The target is the serine/threonine-protein kinase HipA from Chitinophaga, or possibly just one domain of it. The site is a patch of beta strands and adjoining loops, and the binder is a nanobody (VHH) of 115 residues.

Target sequence: MYTSGNVYYNRQLAGVIAATTNGYTFTYDAAYLRHPQALPVSLTLPLTEGAYFSQQLFPFFDGLIPEGWLLDIAAKRWGLKTYDRFALLLHTCQDAIGAVSIIPHSSMS

Starting nanobody: QVQLQESGGGLVQPGGSLRLSCAASGSITNGNVLGWYRQPPGKQREWVATIAGGDNTQYADSVKGRFAISRDNAKNTVYLQMNDLKPEDTAVYYCNAVRGAEESWGQGTQVTVSS

Structure prediction before any mutation:
């Protein structure tokens, strides 16, 4: 089970998305923030040095997960429940979706 | 890896106040998400409050308006100010720190609210 992953924006490491006991965190990479051309991964997640926290998966990331019959295919392929949004995110978004891709950290707990 | 140590627990009468502190062994920055949880007698651990980057705070409905989480990054400390305490607030209170994919817990401090 993945608990975190690297978030890339336009093939640059933008930050880390992680699951915690009571929700999710997203933190921009320090080097990314120093680039003068850096863009936020979403207008809902402006560039900042501080960590974001949400009890629910951030809407931007949840919106990257396939929907409808594609969701069913992806869930079956990876042996996941369709309500396990974070696991689906990390299994399904490794190839870029628009400017964003997410590469899971290898961790099984 | 951050080590956390809670303090400030004790016995207090209903309606009273108590301030919990949690000292961290390493640097605390706005890249850390800090929280308080509690485990009432015979029940599962439950979330109480969280403070994220930019001092964004969130509270469980049962404590909203009565409890306040804060932090002092210079002192590597997070606090929980508990006001208008009720018997149902009796629990072991745990401090929690998250940075990236790492999550750390303290050993807990007992709070007892007794009439």
């Amino acid at each position: 089970m993945y608990t975190s992953g690297n978030v890339y924006y336009n093939r640059q490491l933008a930050g880390v998305i992680a699951a915690t006991t009571n929700g999710y965190t997203f933190t921009y990479d320090a080097a990314y923030l120093r680039h003068p051309q850096a863009l936020p991964v979403s207008l809902t997640l402006p560039l900042t040095e501080g960590a974001y926290f949400s009890q629910q998966l951030f809407p931007f990331f949840d919106g990257l997960i396939p929907e409808g019959w594609l969701l069913d295919i992806a869930a079956k392929r990876w042996g996941l429940k369709t309500y396990d949004r974070f696991a689906l995110l990390l299994h399904t978004c490794q190839d870029a979706i628009g400017a964003v891709s997410i590469i899971p950290h290898s961790s099984m707990s | 890896q951050v080590q956390l140590q809670e303090s400030g627990g004790g016995l207090v009468q209903p309606g009273g106040s108590l301030r919990l502190s949690c000292a961290a062994s390493g640097s605390i920055t706005n890249g850390n998400v800090l929280g308080w949880y509690r485990q009432p007698p015979g029940k599962q651990r439950e979330w109480v409050a969280t403070i994220a980057g930019g001092d964004n705070t969130q509270y469980a409905d049962s404590v909203k308006g009565r409890f306040a989480i804060s932090r002092d990054n210079a002192k590597n400390t997070v606090y929980l100010q508990m006001n208008d305490l009720k018997p149902e607030d009796t629990a072991v209170y745990y401090c929690n720190a998250v940075r990236g994919a790492e999550e750390s817990w303290g050993q807990g401090t007992q709070v007892t609210v007794s009439s």

Numbering runs sequentially along each chain and follows no antibody scheme. Every structure and binding effect described here is a computational prediction, with nothing measured.

On the target, the strands contribute Ser4, Val16, Ala18, Thr20, Thr25, Thr27, Tyr52 and Phe53, while the loops contribute Thr21, Asn22, Glu49, Gly50, Ala51 and Gln55. The starting nanobody meets this surface with all three CDRs and its framework residues Tyr37, Trp47 and Trp105. Each trial makes one substitution in the running best, which is initially the starting design.

The first trial changes glutamine 58 to tryptophan in CDR2. The glutamine lies against the target's Phe53 and hydrogen-bonds to its Gln55. The variant's predicted binding parallels the running best, so the glutamine stays. Tryptophan keeps the Phe53 contact but gives up the hydrogen bond, and whatever its large ring gains may only cover that loss.

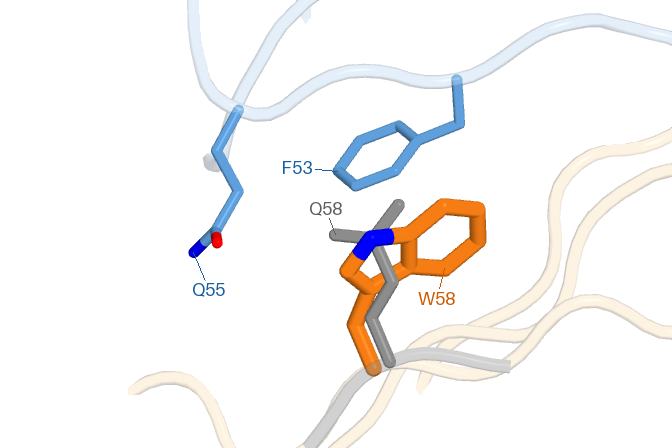
Glutamine 58 to tryptophan beside the target's Phe53 and Gln55, with the old side chain in gray, the new one in orange and target residues in blue. The close-ups each come from a single predicted structure, whose polar contacts are dashed; the text follows the consensus of the predictions, so the two can differ.

Trial 2 changes glycine 53 to asparagine, also in CDR2. This glycine makes a backbone-to-backbone hydrogen bond with the target's Ala51. The substitution has essentially no effect on predicted binding and is not kept. Asparagine preserves the bond and adds contact with the target's Gly50 and Ala51. There is apparently room for a neutral side chain, although it earns little.

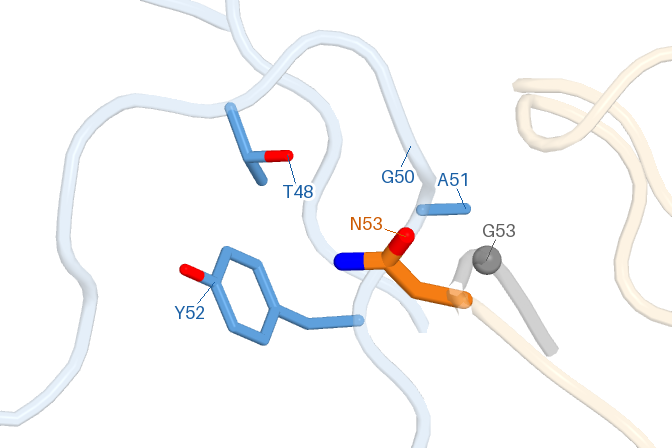
Glycine 53 to asparagine, with the target's Thr48, Gly50, Ala51 and Tyr52.

Trial 3 takes asparagine 56 to threonine, at a CDR2 position with no consistent target contact. In terms of computed binding, this is neither a gain nor a loss, and Asn56 remains. Threonine makes no lasting contact either, which probably explains the indifference.

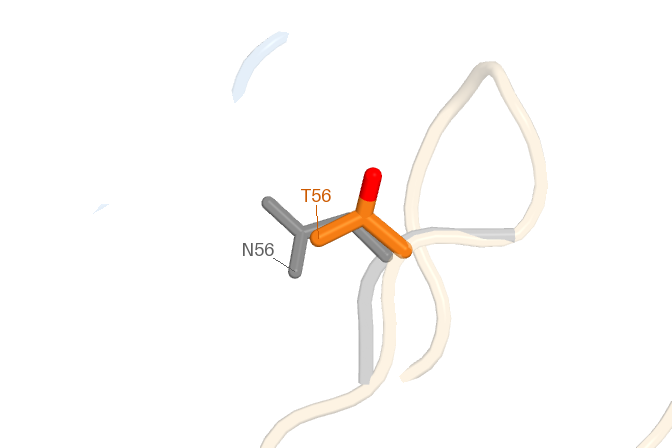
Asparagine 56 to threonine, with no target residue near enough to draw.

Trial 4 changes glutamine 58 to phenylalanine, again replacing the side chain that touches the target's Phe53 and bonds to Gln55. This variant is predicted to outperform the running best and takes its place. Like tryptophan, phenylalanine rests against Phe53 without the hydrogen bond, so the contacts alone don't separate them. A plausible reading is that a nonpolar side chain suits the target's ring, and that phenylalanine fits the space more comfortably than the bulkier tryptophan.

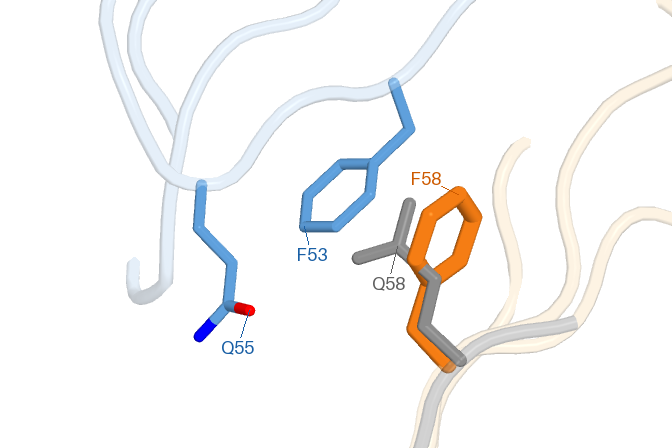
Glutamine 58 to phenylalanine, with the target's Phe53 and Gln55.

Trial 5 moves to CDR3 with alanine 101 to methionine. The alanine only grazes the target's Ser4, Val16, Ala18 and His105. The substitution impairs predicted binding and is dropped. Methionine makes firmer contact with Ser4 and His105, but the binder's Glu103 loses a contact it has in the running best with the target's Thr20. The long, greasy side chain may be a poor match for those polar partners, or it may nudge the loop out of place.

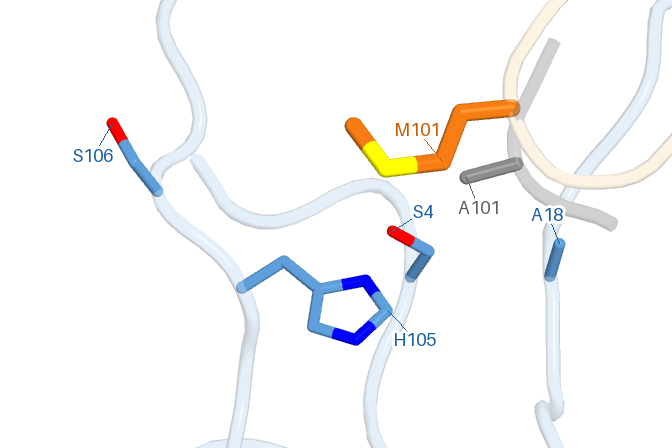
Alanine 101 to methionine, with the target's Ser4, Ala18, His105 and Ser106.

Trial 6 changes valine 98 to isoleucine, where CDR3 sits against the target's Thr20. For modelled binding, this is neither a step forward nor a step back, so valine stays. Isoleucine touches the same threonine, and its extra carbon finds no new partner. The Glu103 contact with Thr20 disappears here too, which suggests that losing it cannot by itself explain the methionine result.

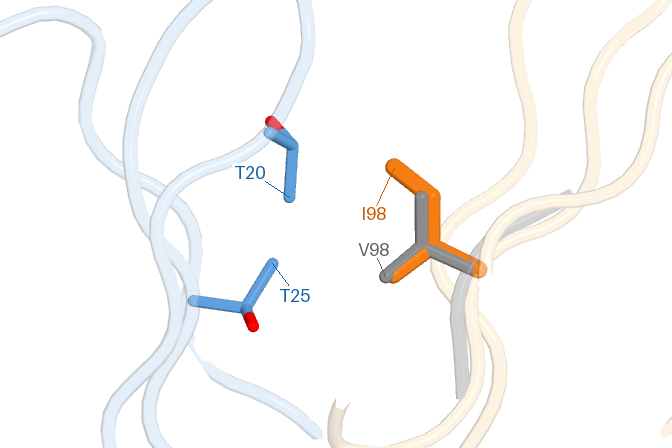
Valine 98 to isoleucine, with the target's Thr20 and Thr25.

Trial 7 changes threonine 50 to serine. This CDR2 threonine is in contact with the target's Phe53. The variant's predicted binding underperforms the running best, and threonine is retained. Serine hardly reaches the ring, and Glu103 again loses touch with Thr20. Since serine keeps the hydroxyl but lacks the methyl group, the likely cost is nonpolar contact with Phe53.

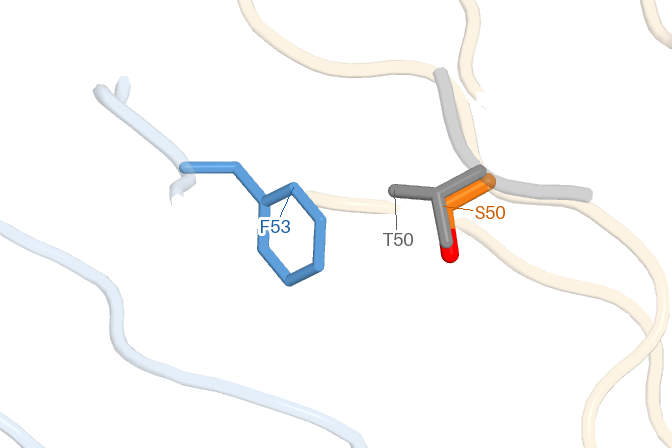
Threonine 50 to serine, with the target's Phe53.

Trial 8 takes asparagine 30 to aspartate in CDR1. The asparagine's backbone hydrogen-bonds to the backbone of the target's Ala51. The substitution improves predicted binding, giving a new running best that carries Asp30 and Phe58. Aspartate keeps the bond and also settles against the target's Gly50. A closer fit to that loop may be the reason. No salt bridge appears, so the contacts don't say whether the charge itself helps.

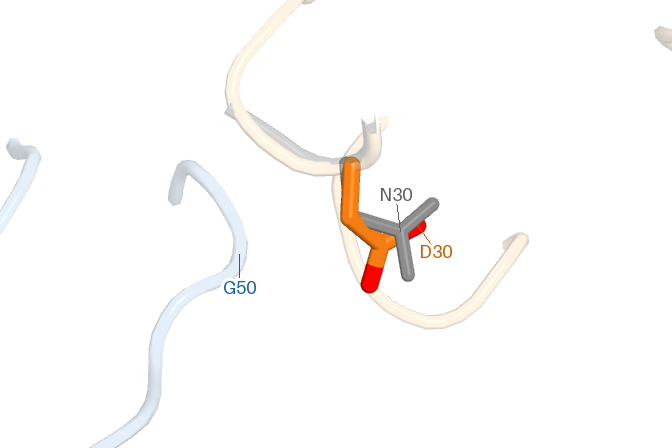
Asparagine 30 to aspartate, with the target's Gly50.

Trial 9 changes valine 33 to aspartate. This CDR1 valine nestles against the target's Thr25 and Phe53. In predicted binding, it is a large step backward, and valine stays. The variant cannot be placed reliably on the target, so there are no new contacts to read. Presumably a nonpolar contact is lost, and a carboxylate would also have to shed water beside an aromatic ring with no positive charge to compensate.

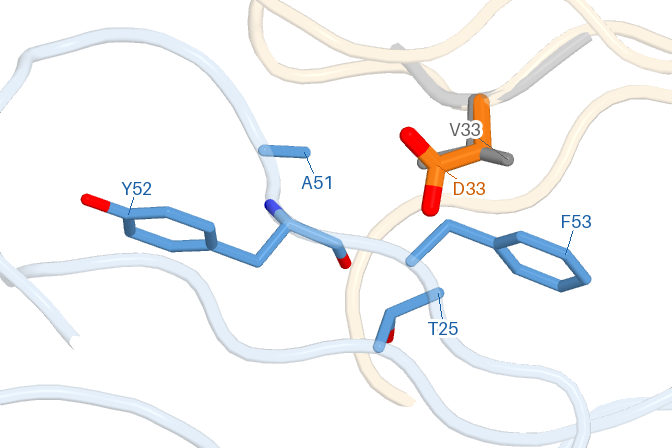
Valine 33 to aspartate, laid onto the earlier design's pose, with the target's Thr25, Ala51, Tyr52 and Phe53.

Trial 10 changes glycine 31 to asparagine in CDR1, where the glycine just brushes the target's Glu49, Gly50 and Ala51. The variant's computed binding is level with the running best, and it is not adopted. Asparagine reaches the target's Thr27 and hydrogen-bonds to the backbone of Gly50. Meanwhile, the binder's Asp30 loses its contact with Gly50, and Glu103 loses its contact with Thr20. The gains and losses may simply cancel.

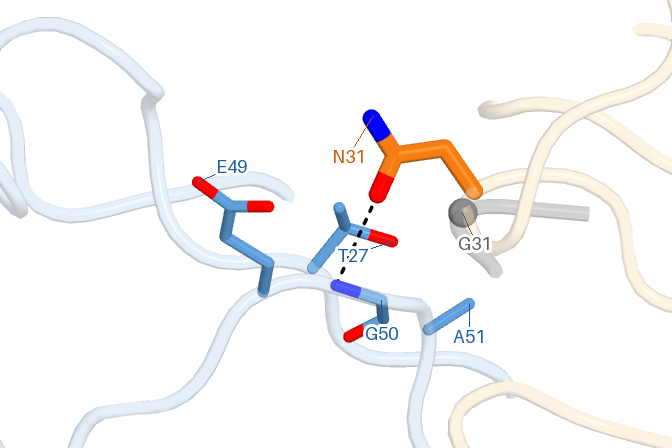
Glycine 31 to asparagine, with the target's Thr27, Glu49, Gly50 and Ala51.

Trial 11 changes the binder's phenylalanine 58 to leucine, replacing the ring that lies against the target's Phe53. This leaves predicted binding about where it was, so Phe58 stays. Leucine makes the same contact, suggesting that the position rewards a suitably sized nonpolar group and does not depend on aromatic stacking.

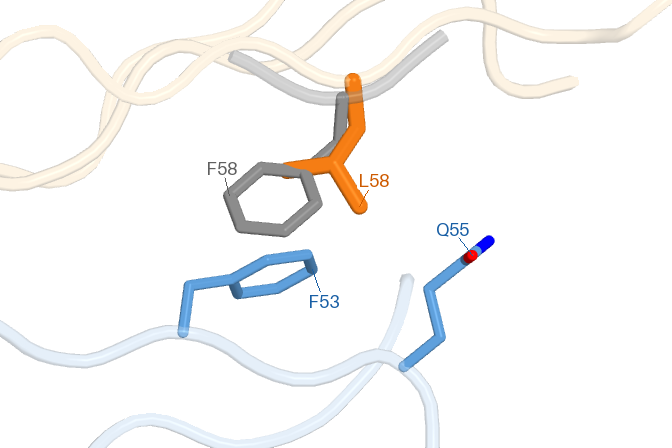
Phenylalanine 58 to leucine, with the target's Phe53 and Gln55.

Trial 12 takes glycine 53 to aspartate, at the CDR2 residue whose backbone bonds to the target's Ala51. For predicted binding, this is a major setback, and glycine is kept. No dependable binding arrangement emerges. Asparagine is nearly the same size and is tolerated in trial 2, so charge is the likelier culprit. The carboxylate would sit near the target's Glu49, and the binder's Asp30, absent in that earlier trial, now engages the same loop. Either could repel it.

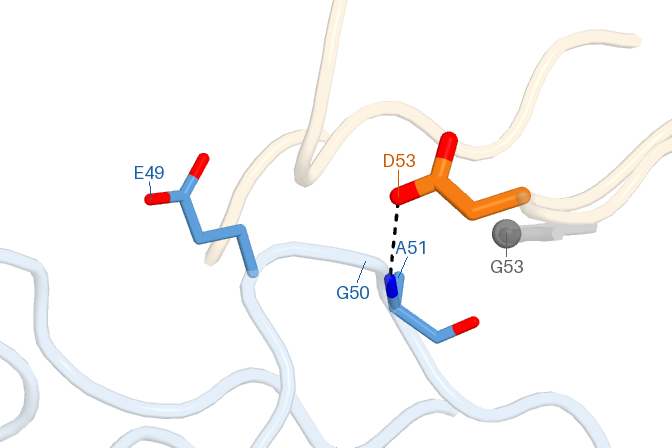
Glycine 53 to aspartate, with the target's Glu49, Gly50 and Ala51.

Trial 13 changes phenylalanine 58 to isoleucine, again at the binder's contact with the target's Phe53. The variant is predicted to bind about as well as the running best, which keeps its phenylalanine. Isoleucine leans on the target's Gln55 instead of Phe53. It seems that a medium-sized nonpolar side chain can find useful contact with either neighbor.

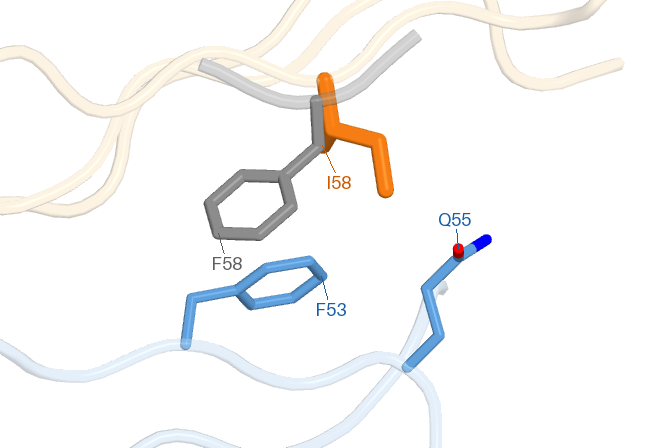
Phenylalanine 58 to isoleucine, with the target's Phe53 and Gln55.

Trial 14 changes alanine 52 to methionine in CDR2. The alanine makes only glancing contact with the target's Ala51 and Phe53. The substitution severely impairs predicted binding and is discarded. The modelled complex is too uncertain to supply contacts, but crowding is a reasonable guess. A long side chain here could push the neighboring Gly53 away from its backbone partner on the target. A light contact does not necessarily mean spare room.

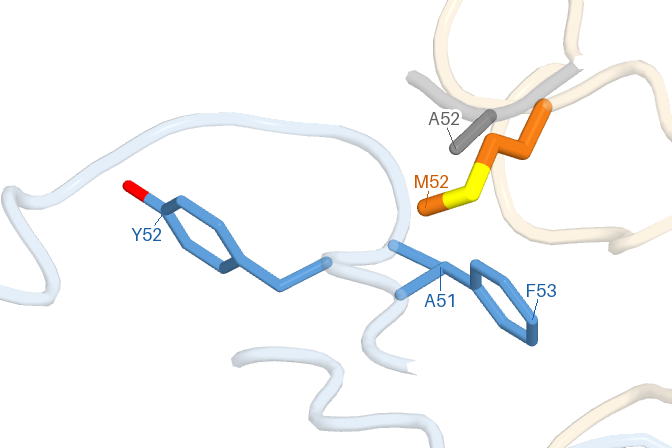
Alanine 52 to methionine, with the target's Ala51, Tyr52 and Phe53.

Trial 15 changes glycine 100 to isoleucine in CDR3. The glycine skims the target's Val16, Ala18 and Thr25. In terms of predicted binding, this is an improvement, and Ile100 joins Asp30 and Phe58 in the running best. Isoleucine rests against Val16, and its backbone now hydrogen-bonds to Thr25. It probably covers a nonpolar patch that glycine leaves open, and its branched side chain may also steady the loop.

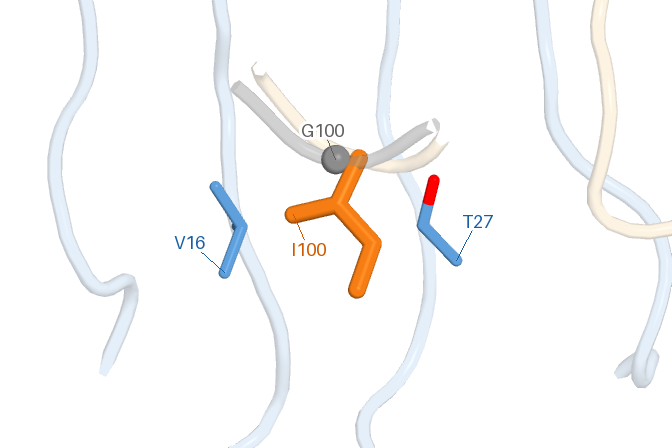
Glycine 100 to isoleucine, with the target's Val16 and Thr27.

Trial 16 takes valine 33 to serine, replacing the side chain that meets the target's Thr25 and Phe53. The variant's predicted binding falls far below the running best, so valine stays. As with aspartate, the binder has no trustworthy position on the target. Serine is small and uncharged, so charge cannot be the whole story at this position. Both results point to a need for valine's nonpolar bulk.

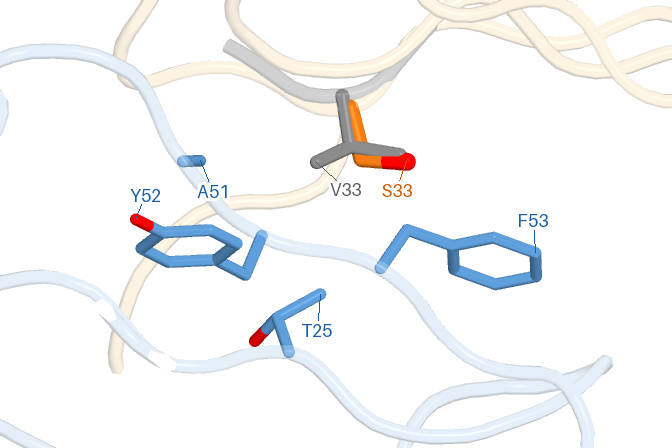
Valine 33 to serine, laid onto the earlier design's pose, with the target's Thr25, Ala51, Tyr52 and Phe53.

The best design overall is the one from trial 15, combining glutamine 58 to phenylalanine, asparagine 30 to aspartate and glycine 100 to isoleucine. It is predicted to bind far better than the starting nanobody, and its interface is modelled with confidence.

Final nanobody: QVQLQESGGGLVQPGGSLRLSCAASGSITDGNVLGWYRQPPGKQREWVATIAGGDNTFYADSVKGRFAISRDNAKNTVYLQMNDLKPEDTAVYYCNAVRIAEESWGQGTQVTVSS

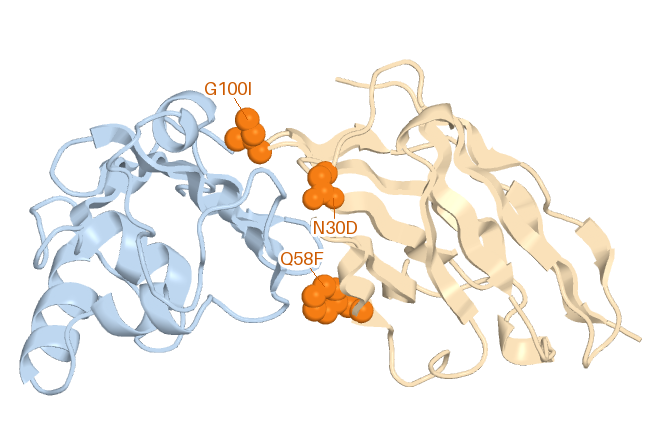
The whole final complex, with the target in pale blue, the binder in pale orange and the side chains that differ from the start as orange spheres.

What the predictions favor on this target is, above all, well-fitted nonpolar contact around its Phe53. On the binder, that means valine at 33, threonine with its methyl group at 50, and phenylalanine at 58, where leucine or isoleucine does about as well. A second nonpolar contact, from the binder's Ile100 to the target's Val16, also helps.

The target's Ala51 is held through backbone hydrogen bonds from binder positions 30 and 53. The predictions prefer aspartate to asparagine at 30, and a neutral glycine or asparagine at 53. Around the target's Thr20, Thr21, Asn22 and Gln55, the binder's Val98, Glu103, Tyr37, Trp47 and Trp105 complete the interface. Of these, only position 98 is tested, and it accepts valine or isoleucine.

The substitutions to avoid, by these predictions, are aspartate or serine at 33, serine at 50, aspartate at 53, and methionine in place of the small alanines at 52 and 101. Extra contacts alone are a poor guide, since added bulk appears to pay only where the target offers both room and a matching surface.